Designing a minibinder against an archaeal phenylacetic acid degradation protein

The target was an archaeal protein annotated as a phenylacetic acid degradation protein, or possibly one domain of it.

Target sequence: MTEDTAFHPTFPGFGRMVGLRPVEYGDGECTVEVEVKEAHLNAGGVAHGGLHATLLDTALGGALLSLVRPEEWCATAEIVVSYIRPSTEGMTLTANGKVVKRGKSIAHMEGEIRDSEGRLIATAKGTWAIWKVD

Starting binder, a helical design of 76 residues: MSVAEILATSDNEDVRESYRRILEILEEAKTADPEERKRLADLAHFFYNIIKGAYILTNFEVIEELHDNMEAELNQ

Computed backbone of the complex, before any changes:
Amino acid sequence: MTEDTAFHPTFPGFGRMVGLRPVEYGDGECTVEVEVKEAHLNAGGVAHGGLHATLLDTALGGALLSLVRPEEWCATAEIVVSYIRPSTEGMTLTANGKVVKRGKSIAHMEGEIRDSEGRLIATAKGTWAIWKVD
Amino acid sequence: MSVAEILATSDNEDVRESYRRILEILEEAKTADPEERKRLADLAHFFYNIIKGAYILTNFEVIEELHDNMEAELNQ
């Protein structure tokens, strides 16, 4: 008997290196997951704040990417993360990002990370720059 | 070389894989009900944005043609 492995999309580059998995995408929202592994831990044995920031940056950016036009691109201008609870090895962290308002050249996003029990791990607010490539 | 050939033979594995997934998704969408077609369209756009990231600054015509082809297939 072979284990049934479903194809799941993965992020390229840094997202793949960190182990991020997209869960849901579209309509100005994006959900991204990661399992906390030893490589993500700081010296104190909990997940480095950079893991949460990477997860949130990816979810917020993905949310905006679902709304931009083909001729538009975008990039992070600012993200502010508030860390609420520590994360330990073996936890699955889920980030939900959404576009709050899309202006002409600036978009405002917000998001949060929760664990598998629904506990709030971190929150973020951010701004993204938008420009046309033509 | 056509956009299909460019993407299918790209030296960038993420581009090739993303394009293959788009083609699979478009085929699956032909027989999906409207709710599933929406989800498949969102997934196709996810992969499209990976390719877009690779080409947006260097060859946006590839991006435009891929997008137009996807929309034509998804709106049938």
């Amino acid at each position: 008997m072979t284990e049934d492995t479903a194809f799941h999309p993965t992020f390229p580059g840094f997202g793949r290196m960190v182990g991020l998995r997209p869960v849901e995408y579209g309509d100005g929202e994006c959900t991204v997951e990661v399992e906390v592994k030893e490589a993500h831990l700081n010296a104190g044995g909990v997940a480095h704040g950079g893991l949460h920031a990477t997860l949130l940056d990816t979810a917020l950016g993905g949310a905006l990417l679902s709304l931009v036009r083909p001729e538009e691109w975008c990039a992070t201008a600012e993200i502010v993360v508030s860390y609420i609870r520590p994360s330990t090895e073996g936890m699955t962290l889920t980030a939900n990002g959404k576009v709050v308002k899309r202006g002409k050249s600036i978009a405002h996003m917000e998001g949060e990370i929760r664990d598998s029990e629904g506990r709030l791990i971190a929150t973020a607010k951010g701004t993204w720059a938008i420009w046309k490539v033509d | 070389m056509s956009v299909a050939e460019i993407l299918a033979t790209s030296d960038n594995e993420d581009v090739r894989e993303s394009y293959r997934r788009i083609l699979e998704i478009l085929e699956e969408a032909k027989t999906a009900d409207p709710e599933e077609r929406k989800r498949l369209a969102d997934l196709a756009h996810f992969f499209y944005n990976i390719i877009k990231g690779a080409y947006i600054l260097t060859n946006f015509e590839v991006i435009e043609e891929l997008h137009d082809n996807m929309e034509a297939e998804l709106n049938q």

The site on the target was made mostly of loops. It included an N-terminal stretch from D4 to G13, the nearby helical R16, a strand carrying P22 and Y25, the segment from L65 to W73, and V133 and D134 at the C-terminus. All structures and binding outcomes here came from computation, not from measurement. Each design was made by mutating the best binder so far, called the reference, and was then compared with it.

1. When F to L at position 47 and K to R at position 52 went into the binder, predicted affinity fell. Both sat in helix 3. F47 had rested against the target's P9, which the smaller leucine only grazed. K52 had hydrogen bonded to the target backbone at R69, P70 and E72. Arginine still lay against P70 and W73 but lost the bond to P70. Either loss could have outweighed the new contacts of binder L43 and F46 with target F7. The starting binder remained the reference.

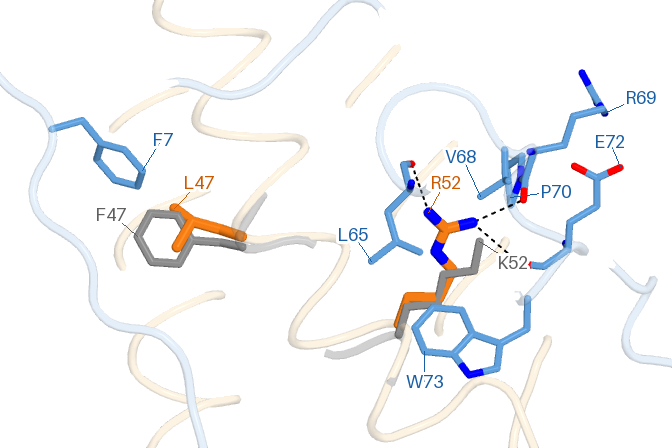
K to R at position 52 and F to L at position 47, with old side chains in gray, new ones in orange, and target residues including F7, R69, P70, E72 and W73 in blue. Each close-up shows one of several predicted models, with close polar atoms joined by dashes; the discussion ignores those that don't recur across predictions.

2. Our calculations indicated that N to Q at position 49, together with F to L at position 60, favored complex formation. In helix 3, glutamine kept asparagine's hydrogen bonds to target Y25 and the L65 backbone, and the longer side chain also nestled against L65. In helix 4, F60 had only brushed target D134, whereas leucine settled against E71. Closer packing at either position may have helped, even though binder E64 now sat near the similarly charged E71. Both mutations were carried forward.

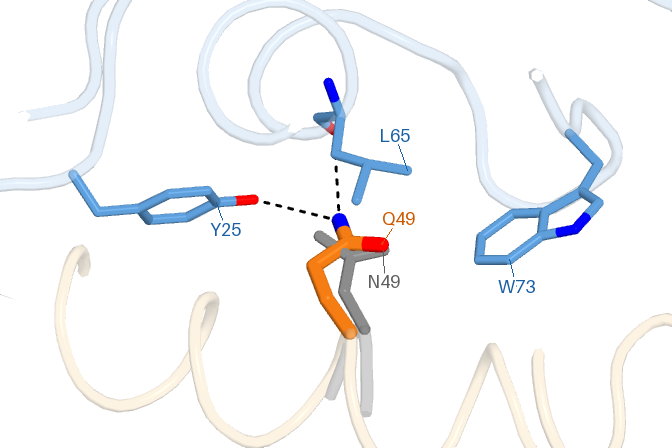
N to Q at position 49, with target Y25, L65 and W73.

3. The design with Y to R at position 48, L to M at position 60 and I to V at position 63 showed essentially unchanged predicted binding. Residue 48, in helix 3, skimmed the target's P70 both before and after. In helix 4, methionine kept the E71 contact and also reached V133, while the shorter valine drew back from P70. Binder E64 no longer crowded E71. Small gains and losses may have canceled, and the reference was kept.

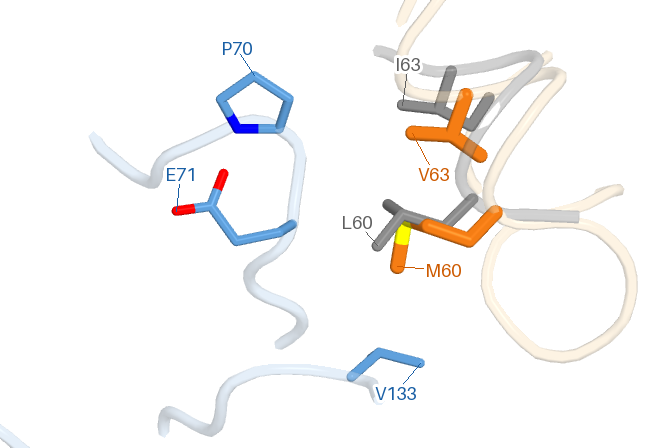
L to M at position 60 and I to V at position 63, with target P70, E71 and V133.

4. What I to T at position 50 did, basically, was leave predicted binding about where it was. This helix 3 residue leaned on the target's P12 in both forms, and binder H45 picked up a contact with target S66. Threonine is branched near the backbone like isoleucine, and its methyl group was apparently enough to meet the proline ring. The reference kept its isoleucine.

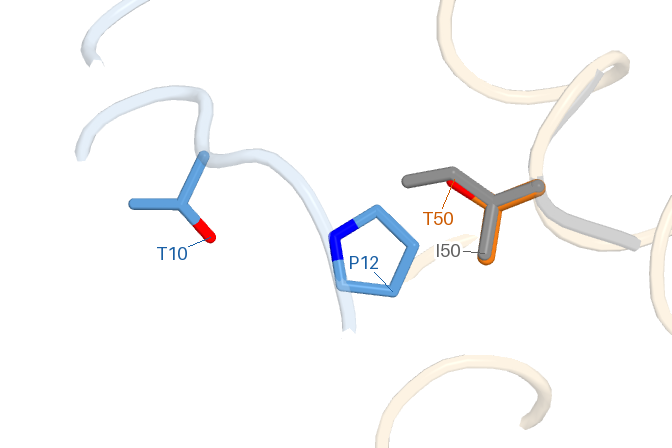
I to T at position 50, with target T10 and P12.

5. Against the reference, the design with H to N at position 45 lost heavily on predicted affinity. Histidine, in helix 3, had made only glancing contact with target Y25. Asparagine sat more closely against it, but binder Q49, one helical turn away, lost its hydrogen bond to the same tyrosine. The new contact may have come at the expense of a more valuable one, and the mutation was dropped.

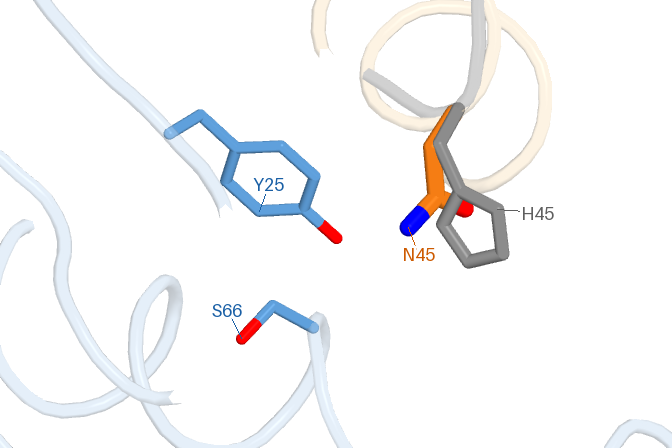
H to N at position 45, with target Y25 and S66.

6. I'd call Q to N at position 49, paired with I to L at position 56, a big loser for predicted binding. The restored asparagine still bonded to target Y25 but lost both the backbone bond and the packing at L65. Leucine, in the loop after helix 3, touched target W73 and V133 as isoleucine had, while binder L60 came away from E71. The result was consistent with glutamine's reach being useful, though the loop mutation could also have contributed. Neither was kept.

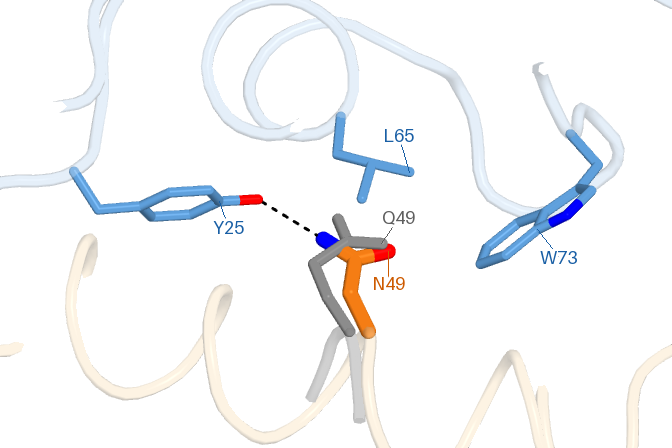
Q to N at position 49, with target Y25, L65 and W73.

7. When I to M at position 50 was put into the binder, predicted affinity dropped sharply. Methionine still met the target's P12, but the binder moved on the surface. Its F46 lost target P9 and its Q49 lost the bond to Y25, while new contacts formed from binder D14 to the G13 backbone and from E28 to F7. Since threonine had been tolerated, the likely problem was a side chain too long for the space. Isoleucine stayed.

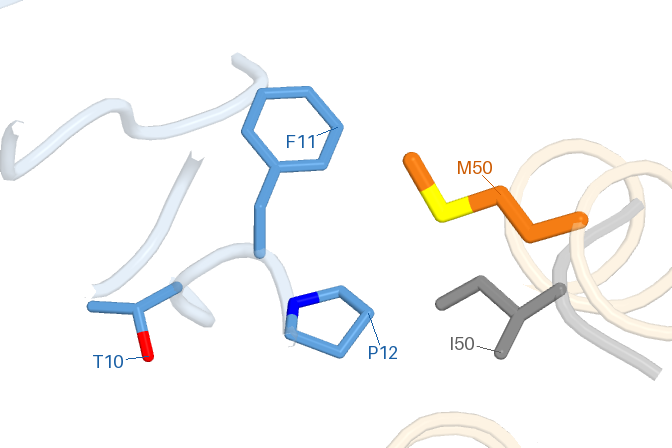
I to M at position 50, with target T10, F11 and P12.

8. Our calculations indicated that F to N at position 46 strongly disfavored complex formation. The phenylalanine, in the middle of helix 3, had been surrounded by target P9, F11, P22 and Y25. With asparagine, the binder could not be placed reliably on the target at all. A small polar amide is a poor substitute for a ring among prolines and aromatics, so the mutation probably removed a central anchor. The reference was unchanged.

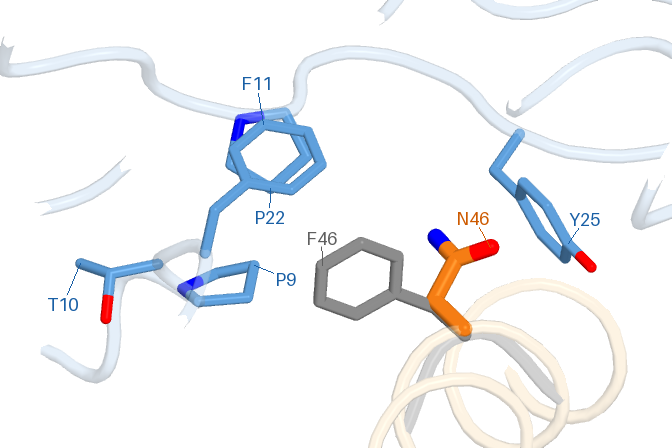
F to N at position 46, laid onto the earlier design's pose, with target P9, T10, F11, P22 and Y25.

9. The design with I to D at position 56 showed much poorer predicted binding. From the binder's loop, isoleucine had covered target W73 and V133. Aspartate found no lasting partner, and binder Q49 also lost its bond to target Y25. A carboxylate is costly to pull out of water onto a nonpolar surface, which plausibly explained the result. It was not carried forward.

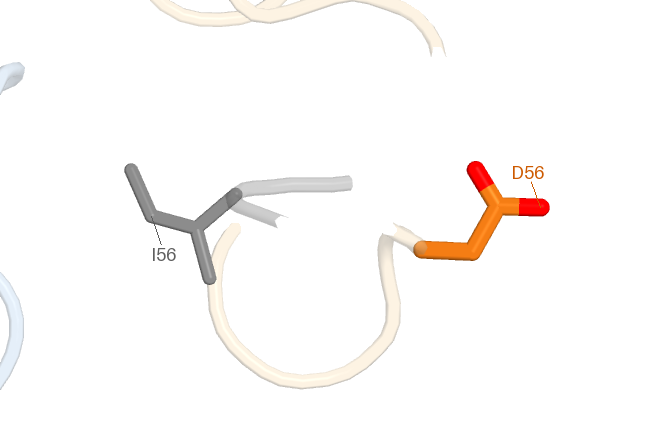
I to D at position 56, with the old binder laid onto the new pose and no target residue near enough to draw.

10. What I to W at position 56 and L to E at position 60 did together was greatly reduce predicted binding. Tryptophan kept target W73 but traded V133 for W131, which binder L57 also reached. Glutamate gave up leucine's contact with target E71. The binder sat differently, without Q49's bond to Y25 or K52's packing against P70. Excess bulk in the loop, an acid placed near another acid, or both could have been responsible. The pair was discarded.

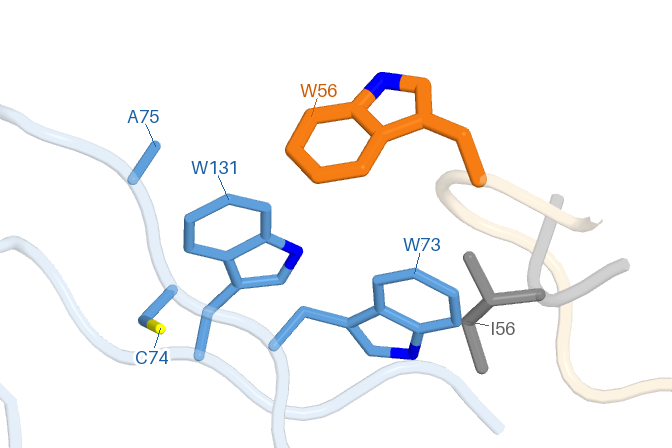
I to W at position 56, with the old binder laid onto the new pose, and target W73, C74, A75 and W131.

11. Against the reference, the design with D to R at position 14 lost by a wide margin on predicted affinity. The aspartate, in helix 2, had lain against target P12 and formed a salt bridge with target R16. Arginine held neither contact, and the binder changed position. Reversing the charge presumably turned an attraction into a repulsion. The reference kept D14.

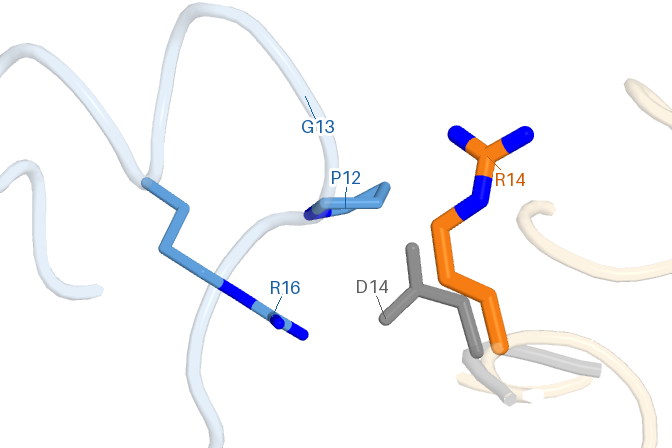
D to R at position 14, with target P12, G13 and R16.

12. I'd call E to L at position 64 a winner for predicted binding. In helix 4, the glutamate had put its negative charge beside the target's E71. Leucine instead fitted against both P70 and E71. This single mutation probably did two jobs, removing a repulsion and covering nonpolar surface, since even a glutamate on the target has a hydrocarbon stem to lean on. This design became the reference.

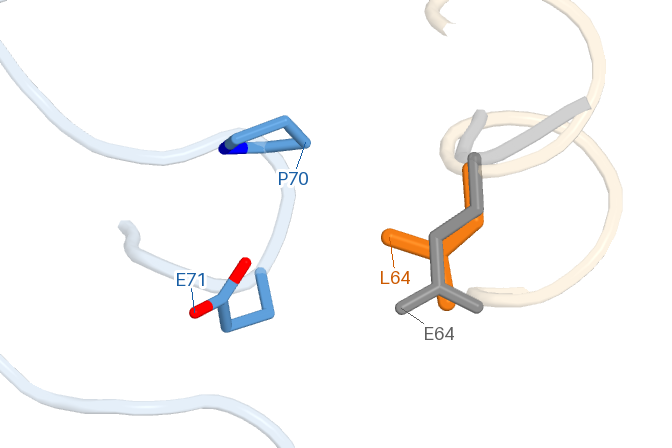
E to L at position 64, with target P70 and E71.

13. When D to F at position 14, H to W at position 45 and Y to F at position 48 were combined, predicted affinity fell steeply. F14 lay against target P12 and G13 but could not form the salt bridge to R16, which binder E13 took over. W45 only brushed Y25, as histidine had, and F48 lost tyrosine's light contact with P70. The binder moved, breaking its K38 salt bridge to target D27 and its F46 contact with P9. Losing D14 was a plausible cause, though not an isolated one, and all three mutations were dropped.

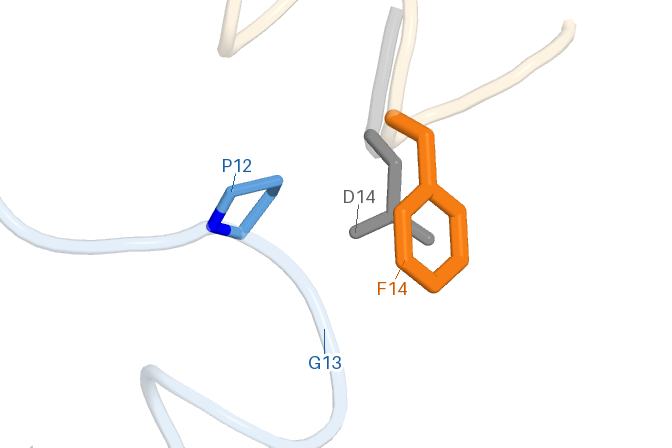
D to F at position 14, with the old binder laid onto the new pose, and target P12 and G13.

14. Our calculations indicated that L to W at position 40 worked strongly against complex formation. This helix 3 leucine had made no consistent contact with the target. Tryptophan reached target F7, but the binder settled into another position, where its D14 lost R16 and its F46 lost P9. Binder E13 bridged to R16 instead, and E17 met P12. The large ring seemed to gain its contact by displacing better ones, and the reference kept L40.

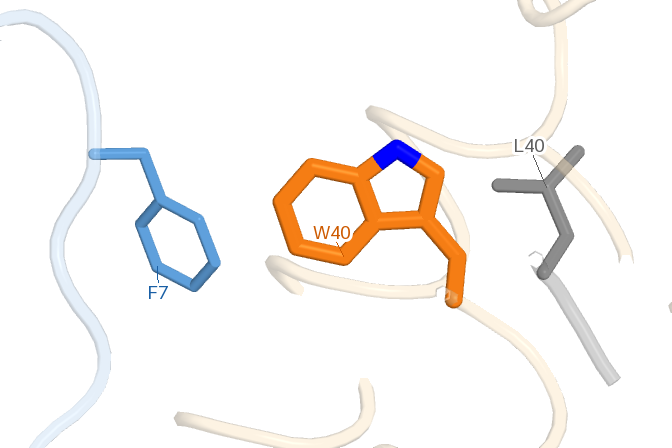
L to W at position 40, with target F7.

15. The design with R to S at position 21, K to S at position 38 and I to E at position 63 showed far weaker predicted binding. In helix 2, R21 had bonded to the target backbone at T5, whereas serine bonded at T10. S38 lost lysine's salt bridge to target D27, and E63 lost isoleucine's slight contact with P70. The binder slid much as in design 14, again separating D14 from R16 and F46 from P9. The missing lysine may have mattered, but no mutation could be singled out, and none was kept.

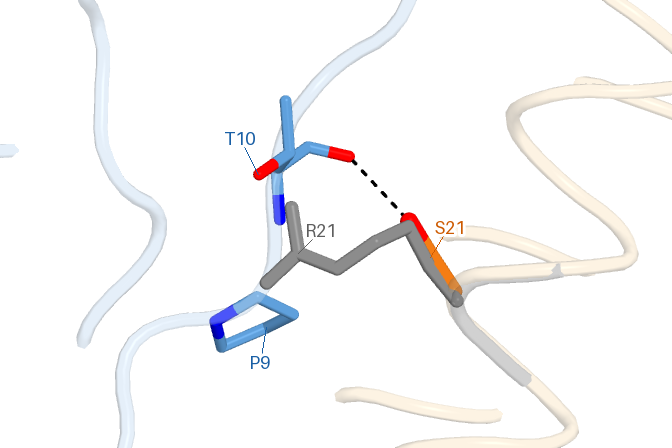
R to S at position 21, with the old binder laid onto the new pose, and target P9 and T10.

16. What R to F at position 21, Y to F at position 48 and I to V at position 63 did together was boost predicted binding. Residue 21 exchanged its backbone bond at target T5 for packing against the F7 ring. Residues 48 and 63 remained at the fringe of P70. Elsewhere, binder E24 gained contact with target F7, F46 with T10 and I56 with E71. The aromatic pairing was the most suggestive change, but it was not tested alone. All three mutations entered the reference.

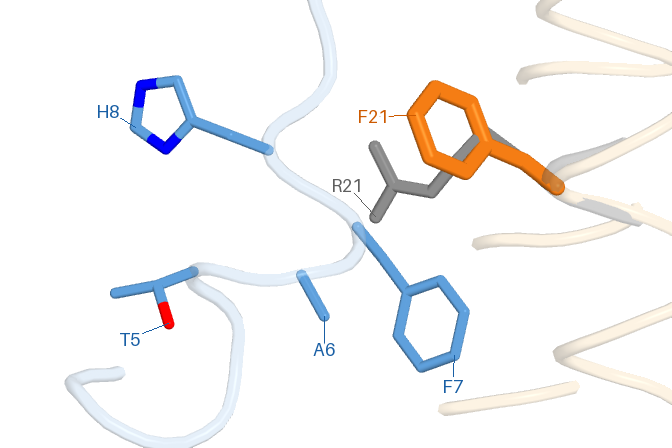
R to F at position 21, with target T5, A6, F7 and H8.

17. Against the reference, the design with E to Y at position 24, R to Y at position 39 and F to H at position 46 lost badly on predicted affinity. Before, E24 in helix 2 had touched target F7, R39 in helix 3 had formed a salt bridge with D4, and F46 had contacted P9, T10, F11, P22 and Y25. Afterward, no dependable binding arrangement emerged. The resemblance to design 8 pointed toward the more polar residue at position 46, although the other mutations may have contributed. The reference stood.

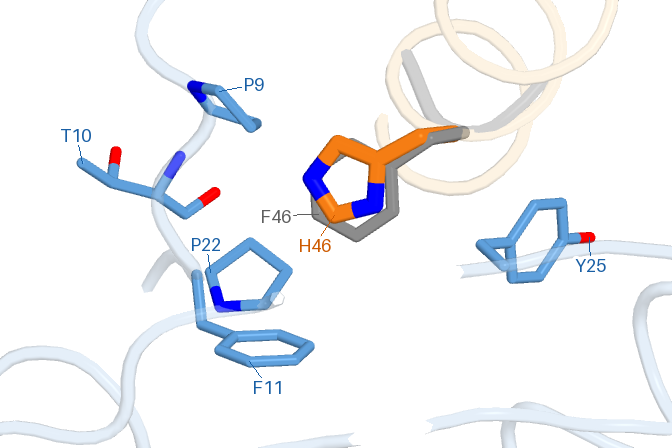
F to H at position 46, laid onto the earlier design's pose, with target P9, T10, F11, P22 and Y25.

18. I'd call E to D at position 24, paired with I to F at position 50, a loser for predicted binding. The shorter aspartate no longer reached target F7. Phenylalanine kept P12 and added F11, but binder L43 lost P9 and F46 lost T10. Crowding at position 50 would agree with the methionine result, though the lost F7 contact offered another explanation. Neither mutation was adopted.

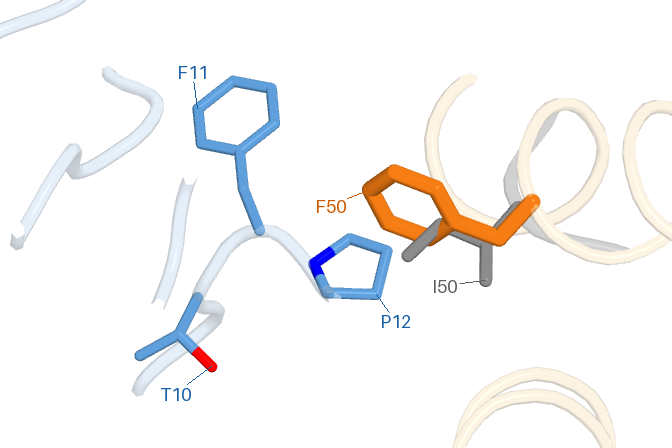
I to F at position 50, with target T10, F11 and P12.

The best binder overall was design 16, which was predicted to bind far better than the start and had a confidently modelled interface. It carried R to F at position 21, Y to F at position 48, N to Q at position 49, F to L at position 60, I to V at position 63 and E to L at position 64.

Final sequence: MSVAEILATSDNEDVRESYRFILEILEEAKTADPEERKRLADLAHFFFQIIKGAYILTNLEVVLELHDNMEAELNQ

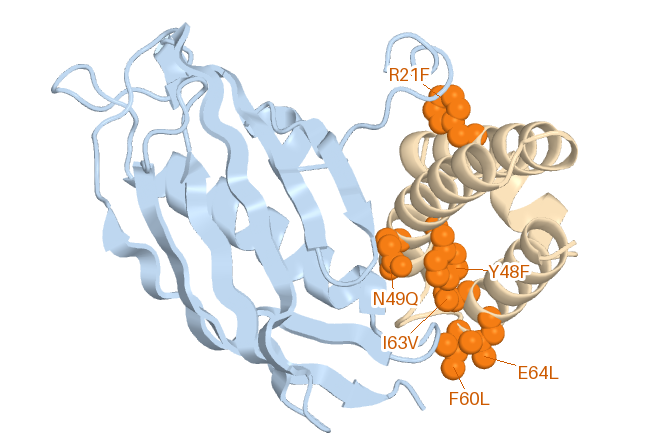
The final complex, with the target in pale blue, the binder in pale orange and side chains that differ from the start as orange spheres.

For this target, the predictions favored a binder centered on helix 3, with F46 among the target's P9, F11, P22 and Y25. Beside it, they favored a compact, branched residue at position 50 against P12, and a glutamine at 49 that could bond to Y25 while reaching L65. The best design also kept F47 against P9 and K52 bonded to the target backbone from R69 to E72.

On one flank, the preferred side chains were medium-sized and nonpolar: binder I56 over target W73 and V133, L60 against E71, and L64 against P70 and E71. On the other, binder F21, E24, I25 and L43 gathered around target F7. Opposite charges completed the interface, most clearly binder D14 with target R16, and with less direct support K38 with D27 and R39 with D4.

The predictions argued against polar replacements at binder positions 46 and 56, a positive charge at 14, acids near the target's E71, asparagine at 45, and longer or bulkier side chains at 40 and 50. They favored new contacts that left the existing ones in place, especially F46 with P9, Q49 with Y25 and D14 with R16.